# Single substitutions in a minibinder against Hexamita inflata NEK

The starting design is an 88-residue helical minibinder that lays its third and fourth helices against a largely helical surface of NEK from Hexamita inflata. The target sequence may represent a single domain.

Target: MESPNSDLSPLIDAAQKSDYLSILTNLQYARRTNSNGQSALMLCAVKSCVEGAVVLANNEAKMTDISGNTALMYAVKSNCMPIVKLLLPFEQNMVNNNGETALQVATRYSSNHQIISLLEQVEIARPPFQQLLEEVV

Starting design: DFLEELEEVEENMDGKDYFDGLIDVIEEISDEYRDEDGDEELGEWLESIKDFLEENSDDEEIHERLLRFVKDLIKFFEKKREEEEENQ

Structure prediction before any mutation:
Amino acid sequence: MESPNSDLSPLIDAAQKSDYLSILTNLQYARRTNSNGQSALMLCAVKSCVEGAVVLANNEAKMTDISGNTALMYAVKSNCMPIVKLLLPFEQNMVNNNGETALQVATRYSSNHQIISLLEQVEIARPPFQQLLEEVV
Amino acid sequence: DFLEELEEVEENMDGKDYFDGLIDVIEEISDEYRDEDGDEELGEWLESIKDFLEENSDDEEIHERLLRFVKDLIKFFEKKREEEEENQ
């Protein structure tokens, strides 16, 4: 009988607590995910922990959770403009499993107008995958 | 001592002088750490903080938060450097 590996990432735990000093001491655990596929960077985006996102971006950018969402999409939902700006160079134009970019996520979650305006300047506006299928003759 | 320079900006400057002073010290620190092996990441992180401060130059609350973060980064790397020297 196999014992489950119960090692939770201390990095993910630190991100959930917005504890950027613990993030700094646990960077060897970068790129690990929890059971939902969430990285520490994504959790910093949820918590608006700008400090943690700065430290984690180079290591964890472009990772996706089990639904294909990026940390940028989490930052859009939490209305955290600093993290949105930080992550755009890394994650602009990425799509989740519904075919949504961060702009489309922002529109659906009614993010503030400054975030939507920024995303409109930098992302290619694409219809959701379902809308593309409807254009077939 | 970079911590003393940051504290002098925090204690003695306000408004645009505070902003300009903070940016100047962060640039000095970034340049110092960019030249050392193993510390290039600190330089990159400080550059990101500088860019954010420049884009949000009128938000004093985020400036105070990021100044505290910069101080913590400096303390972290100085402690790491001291431990390496003690373990030679």

All structures and effects on binding described here are computational predictions, not measurements.

On binder helix 4, Phe69 rests against target Tyr20, Glu51, Val54 and Val55, while binder Leu73 and Phe76 meet target Leu24. Binder Arg65 forms a salt bridge with target Glu51 and a hydrogen bond to the backbone of target Ser48. Binder Asp72 lies against target Tyr20 and Leu21, hydrogen-bonding to the tyrosine. From helix 3, binder Trp45 covers target Leu24, Leu27 and Val55, and binder Phe52 meets target Pro82.

Each variant carries one binder substitution and is compared with the template, the best design up to that point.

## 1. Asp20 to Glu

The Asp20 to Glu variant brings no predicted gain or loss. This helix 2 position makes no lasting target contact with either acid. Binder Phe69 loses contact with target Val54 at no evident cost, and the starting design remains the template.

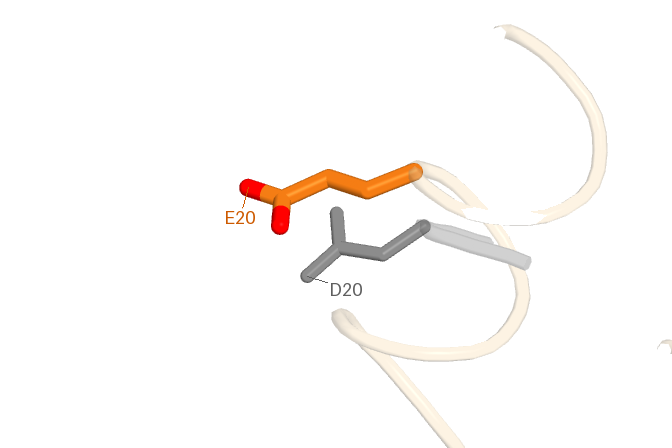
Binder Asp20 to Glu, with the old side chain gray and the new one orange; target residues, blue in close-ups, are too distant to appear here. In every panel, a dashed line is a polar contact in that particular model; the discussion ignores those that don't recur across predictions.

## 2. Glu47 to Ala

In summary, Glu47 to Ala is computed to be neutral. Neither residue engages the target steadily from this site on helix 3, which probably explains why removing the charge matters little. The template keeps Glu47.

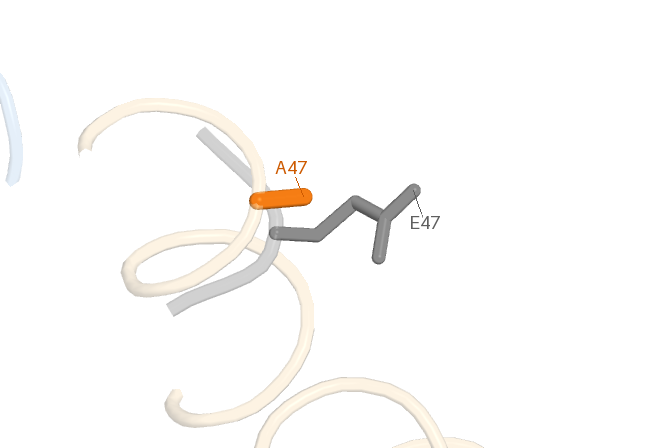
Binder Glu47 to Ala, with no target residue near enough to draw.

## 3. Phe69 to Asn

The predicted affinity of the Phe69 to Asn variant sinks far below that of the template. The original ring sits among target Tyr20, Glu51, Val54 and Val55, whereas the variant cannot be placed reliably on the target. A small polar amide is probably a poor cover for this mostly nonpolar patch, and Phe69 stays.

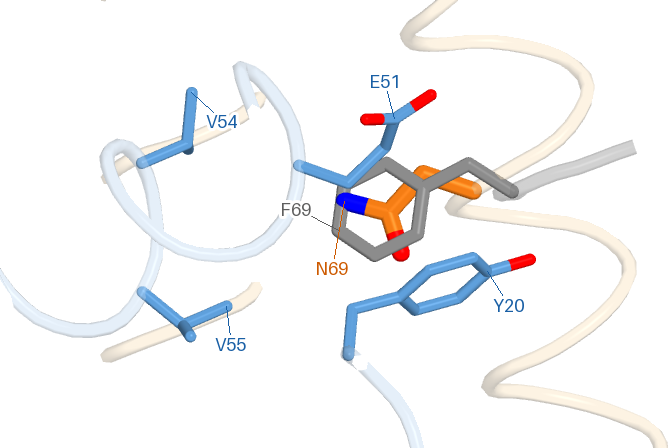
Binder Phe69 to Asn, with target Tyr20, Glu51, Val54 and Val55.

## 4. Phe69 to Glu

Phe69 to Glu can be regarded as a large downgrade to modelled binding and is discarded. Again, no dependable bound arrangement emerges. Besides removing the ring, the substitution would put a carboxylate near the target's valines and its like-charged Glu51, both plausible penalties.

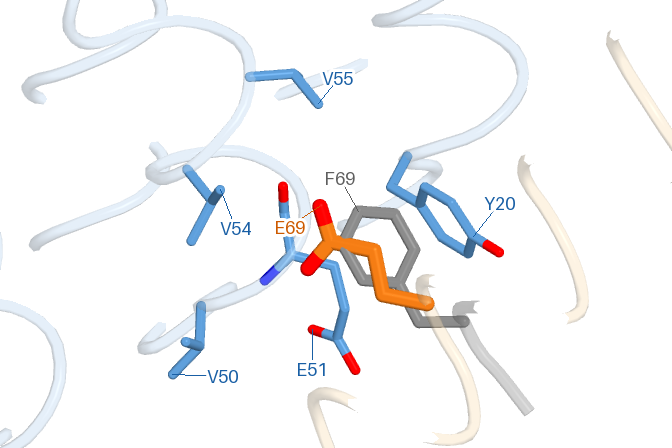
Binder Phe69 to Glu, with target Tyr20, Val50, Glu51, Val54 and Val55.

## 5. Phe76 to Gln

Judged against the template, Phe76 to Gln confers essentially no change in predicted binding. The phenylalanine lies against target Leu24, while glutamine only grazes target Leu21 and Leu24. Binder Phe69 gains target Leu24, perhaps compensating, and loses target Val54. The ring at position 76 appears dispensable, but the substitution is not adopted.

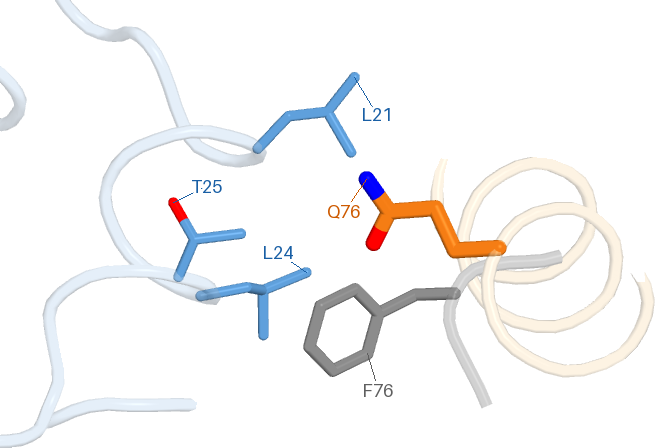
Binder Phe76 to Gln, with target Leu21, Leu24 and Thr25.

## 6. Arg68 to His

The Arg68 to His variant is expected to bind neither better nor worse. Both side chains merely brush target Tyr20 from helix 4, suggesting that arginine's length and charge contribute little here. The template is unchanged.

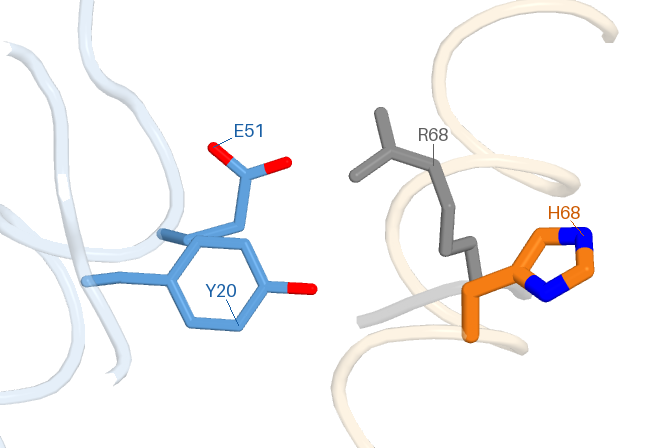
Binder Arg68 to His, with target Tyr20 and Glu51.

## 7. Ile62 to Leu

The prediction for Ile62 to Leu is an improvement, and this variant becomes the template. Isoleucine makes no consistent target contact from this part of helix 4, whereas leucine reaches target Val50 and Pro82. Moving the branch one carbon outward seems to let the same nonpolar bulk engage these residues, although binder Phe69 loses contact with target Val55.

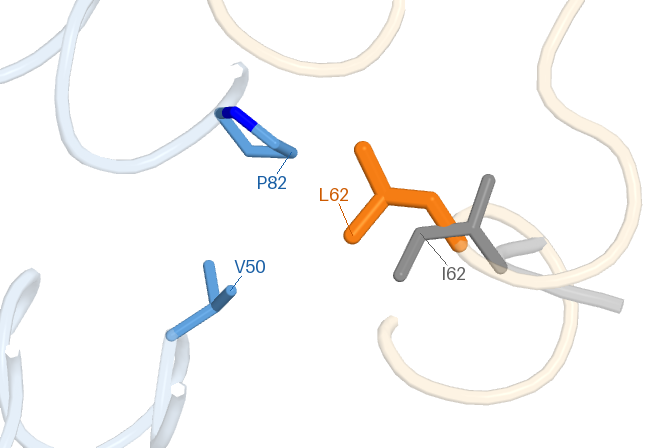
Binder Ile62 to Leu, with target Val50 and Pro82.

## 8. Leu66 to Met

With Leu66 to Met, computed affinity rises above that of the template. Leucine has no stable contact with the target, but methionine settles against target Glu51, and binder Phe77 picks up target Leu24. The longer, flexible side chain may reach the nonpolar stem of the glutamate more easily. Met66 is carried forward alongside Leu62.

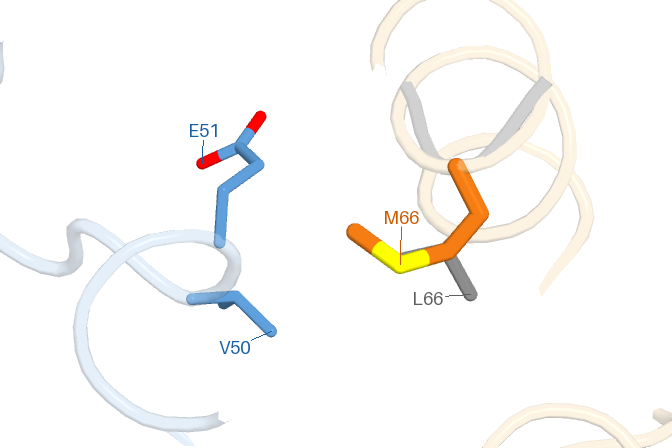
Binder Leu66 to Met, with target Val50 and Glu51.

## 9. Leu62 to Val

Leu62 to Val is best viewed as neutral for predicted binding. The shorter valine gives up target Val50 but keeps target Pro82, and binder Arg65 adds packing against target Glu51. The proline contact, which leucine and valine share and isoleucine lacks, may be the more useful one. Leu62 remains in the template.

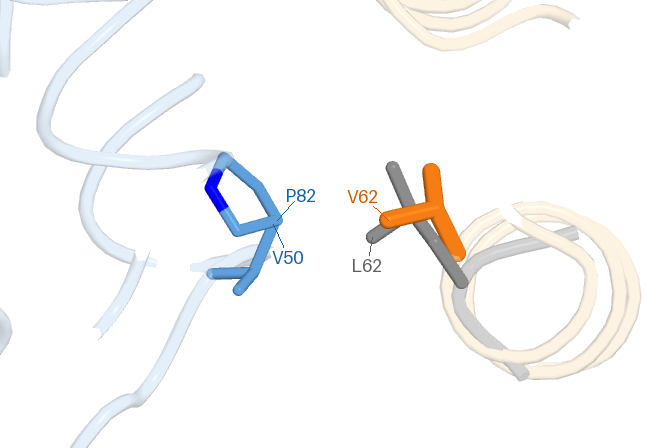
Binder Leu62 to Val, with target Val50 and Pro82.

## 10. Phe69 to Leu

Relative to the template, Phe69 to Leu diminishes modelled binding and is dropped. Leucine preserves the contacts with target Tyr20 and Glu51, while binder Phe77 loses target Leu24. The penalty is milder than those seen with asparagine and glutamate, suggesting that nonpolar character meets part of the requirement and the broad aromatic ring supplies more.

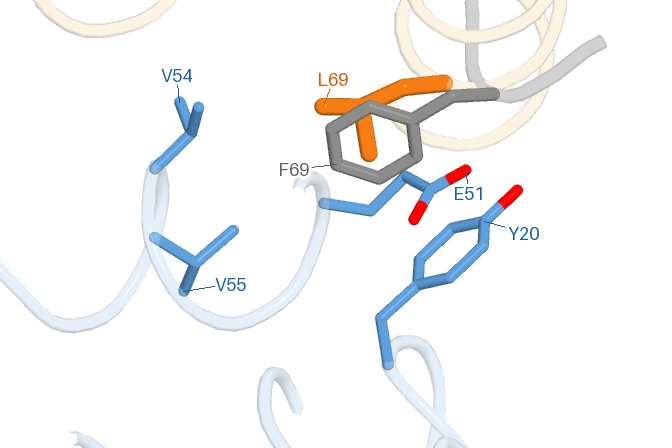
Binder Phe69 to Leu, with target Tyr20, Glu51, Val54 and Val55.

## 11. Ile49 to Leu

The Ile49 to Leu variant is predicted to bind worse and is set aside. On helix 3, isoleucine only skims target Val54, whereas leucine makes fuller contact with it. Binder Phe77 again parts from target Leu24. These contacts do not clearly explain the decline.

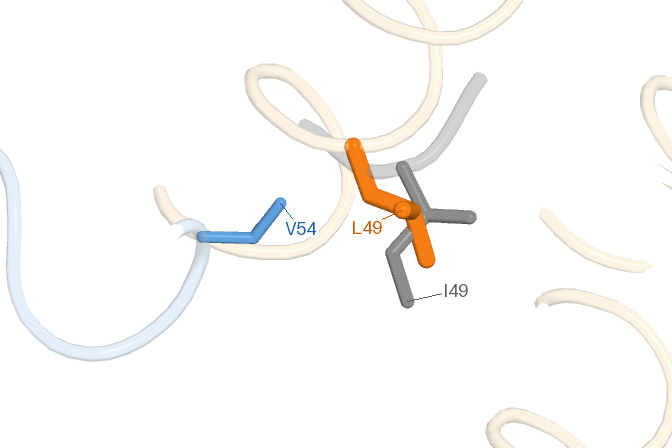
Binder Ile49 to Leu, with target Val54.

## 12. Leu73 to Arg

Overall, Leu73 to Arg is a computed setback. In the current template, leucine lightly touches target Leu21 and Leu24. Arginine presses against target Leu24, which binder Phe69 also gains, but binder Trp45 and Phe76 both lose that residue and binder Met66 loses target Glu51. A long, charged side chain probably disturbs the packing around this nonpolar patch, and Leu73 is retained.

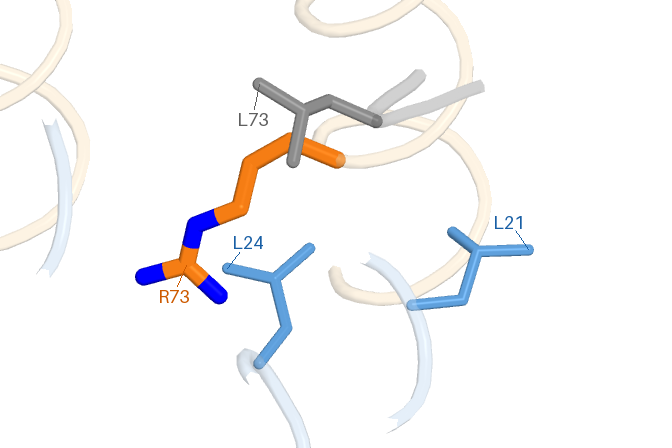
Binder Leu73 to Arg, with target Leu21 and Leu24.

## 13. Asp72 to Met

The expected affinity of the Asp72 to Met variant falls below the template's. Methionine keeps the packing with target Tyr20 and Leu21 and adds target Leu24, but the hydrogen bond to the tyrosine disappears. Contact with target Leu24 is also gained by binder Leu73 and lost by binder Phe77. The hydrogen bond appears to be worth more than the added nonpolar surface, and Asp72 stays.

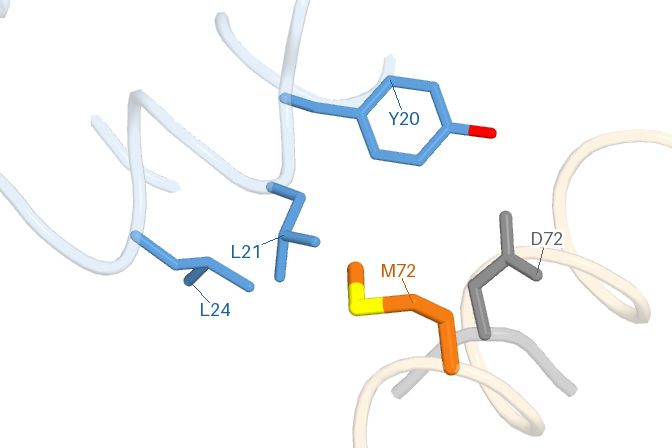
Binder Asp72 to Met, with target Tyr20, Leu21 and Leu24.

## 14. Phe52 to Val

Phe52 to Val amounts to an upgrade in predicted binding and gives the new template. By this stage the phenylalanine lies against target Val50, Val54, Pro82 and Leu86, whereas valine makes only glancing contact with target Val50, Val54 and Leu86. Binder Trp45 and Phe69 both gain target Val54, and binder Leu73 gains target Leu24. Removing the bulky ring may let the two helices seat more closely.

Binder Arg65 loses target Val50, and binder Phe77 loses target Leu24. Because the Phe77 contact also disappears in this improved variant, its loss alone is unlikely to explain the earlier setbacks.

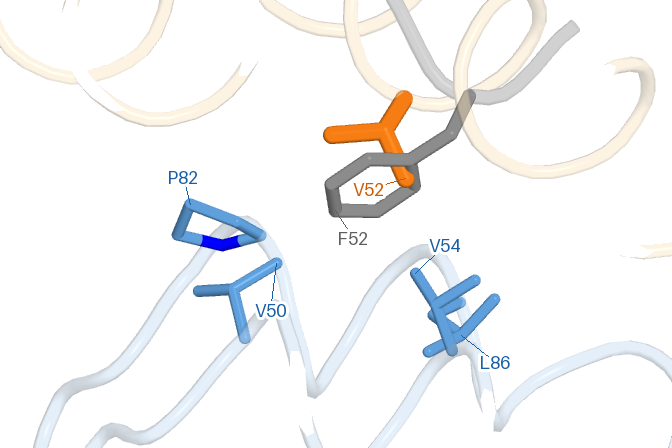
Binder Phe52 to Val, with target Val50, Val54, Pro82 and Leu86.

## 15. Met66 to Lys

Compared with the template, Met66 to Lys greatly diminishes computed binding. Methionine now nestles against target Val50 and Glu51, while the lysine variant has no well-defined position on the target. Although lysine could in principle pair with the glutamate, the site seems to favor uncharged packing, perhaps because binder Arg65 already supplies a positive charge next door. Met66 is kept.

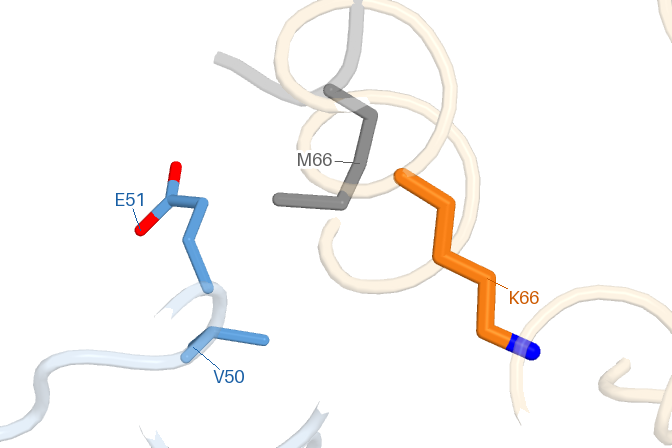
Binder Met66 to Lys, with target Val50 and Glu51.

## 16. Glu55 to Leu

The Glu55 to Leu variant shows neither gain nor loss in predicted binding. The hydrogen bond from this helix 3 position to target Lys85 uses the binder backbone and survives the change of side chain. Leucine adds packing against that lysine without apparent benefit, so the template keeps Glu55.

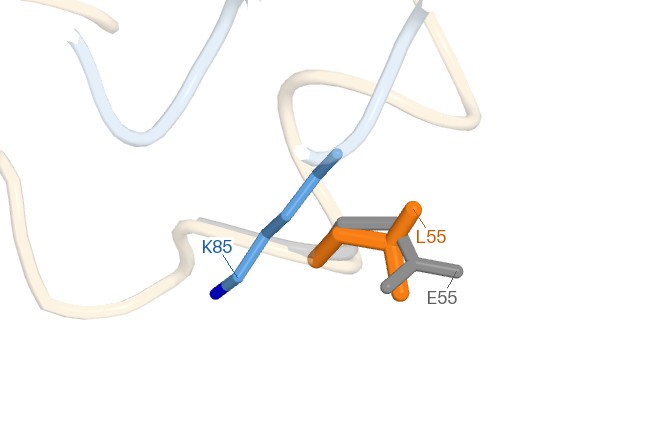
Binder Glu55 to Leu, with target Lys85.

## The final design and the target's preferences

The best design is variant 14, which combines Ile62 to Leu, Leu66 to Met and Phe52 to Val. It is predicted to bind far better than the starting design, and its interface is modelled with confidence.

Final design: DFLEELEEVEENMDGKDYFDGLIDVIEEISDEYRDEDGDEELGEWLESIKDVLEENSDDEELHERMLRFVKDLIKFFEKKREEEEENQ

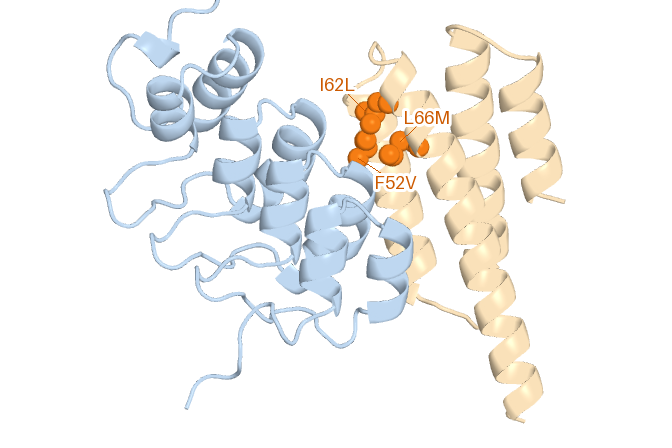
The final complex, with the target pale blue, the binder pale orange and the substituted binder side chains Val52, Leu62 and Met66 as orange spheres.

The predictions favor an interface centered on an aromatic ring at binder position 69, set against target Tyr20, Glu51, Val54 and Val55. Nearby, they favor a flexible, uncharged methionine at binder position 66 against target Val50 and Glu51, and leucine or valine at binder position 62 to reach target Pro82. At binder position 52, compact valine is preferred to phenylalanine. At binder position 72, an aspartate that hydrogen-bonds to target Tyr20 is preferred to extra nonpolar bulk.

In the final model, binder Trp45 spans target Leu24, Leu27, Val54 and Val55, and binder Arg65 holds target Ser48 and Glu51. Binder Glu44 hydrogen-bonds to target Asn58, and binder Asn56 meets target Pro82. None of these binder positions is varied, so their importance is inferred from structure alone. The substitutions tried at binder positions 20, 47, 55, 68 and 76 make little difference.

The predictions disfavor polar or smaller replacements for binder Phe69, positive charge at binder positions 66 and 73, and leucine in place of binder Ile49. They also caution against adding contact for its own sake: a side chain can touch more of this target and lower predicted affinity, or touch less and raise it.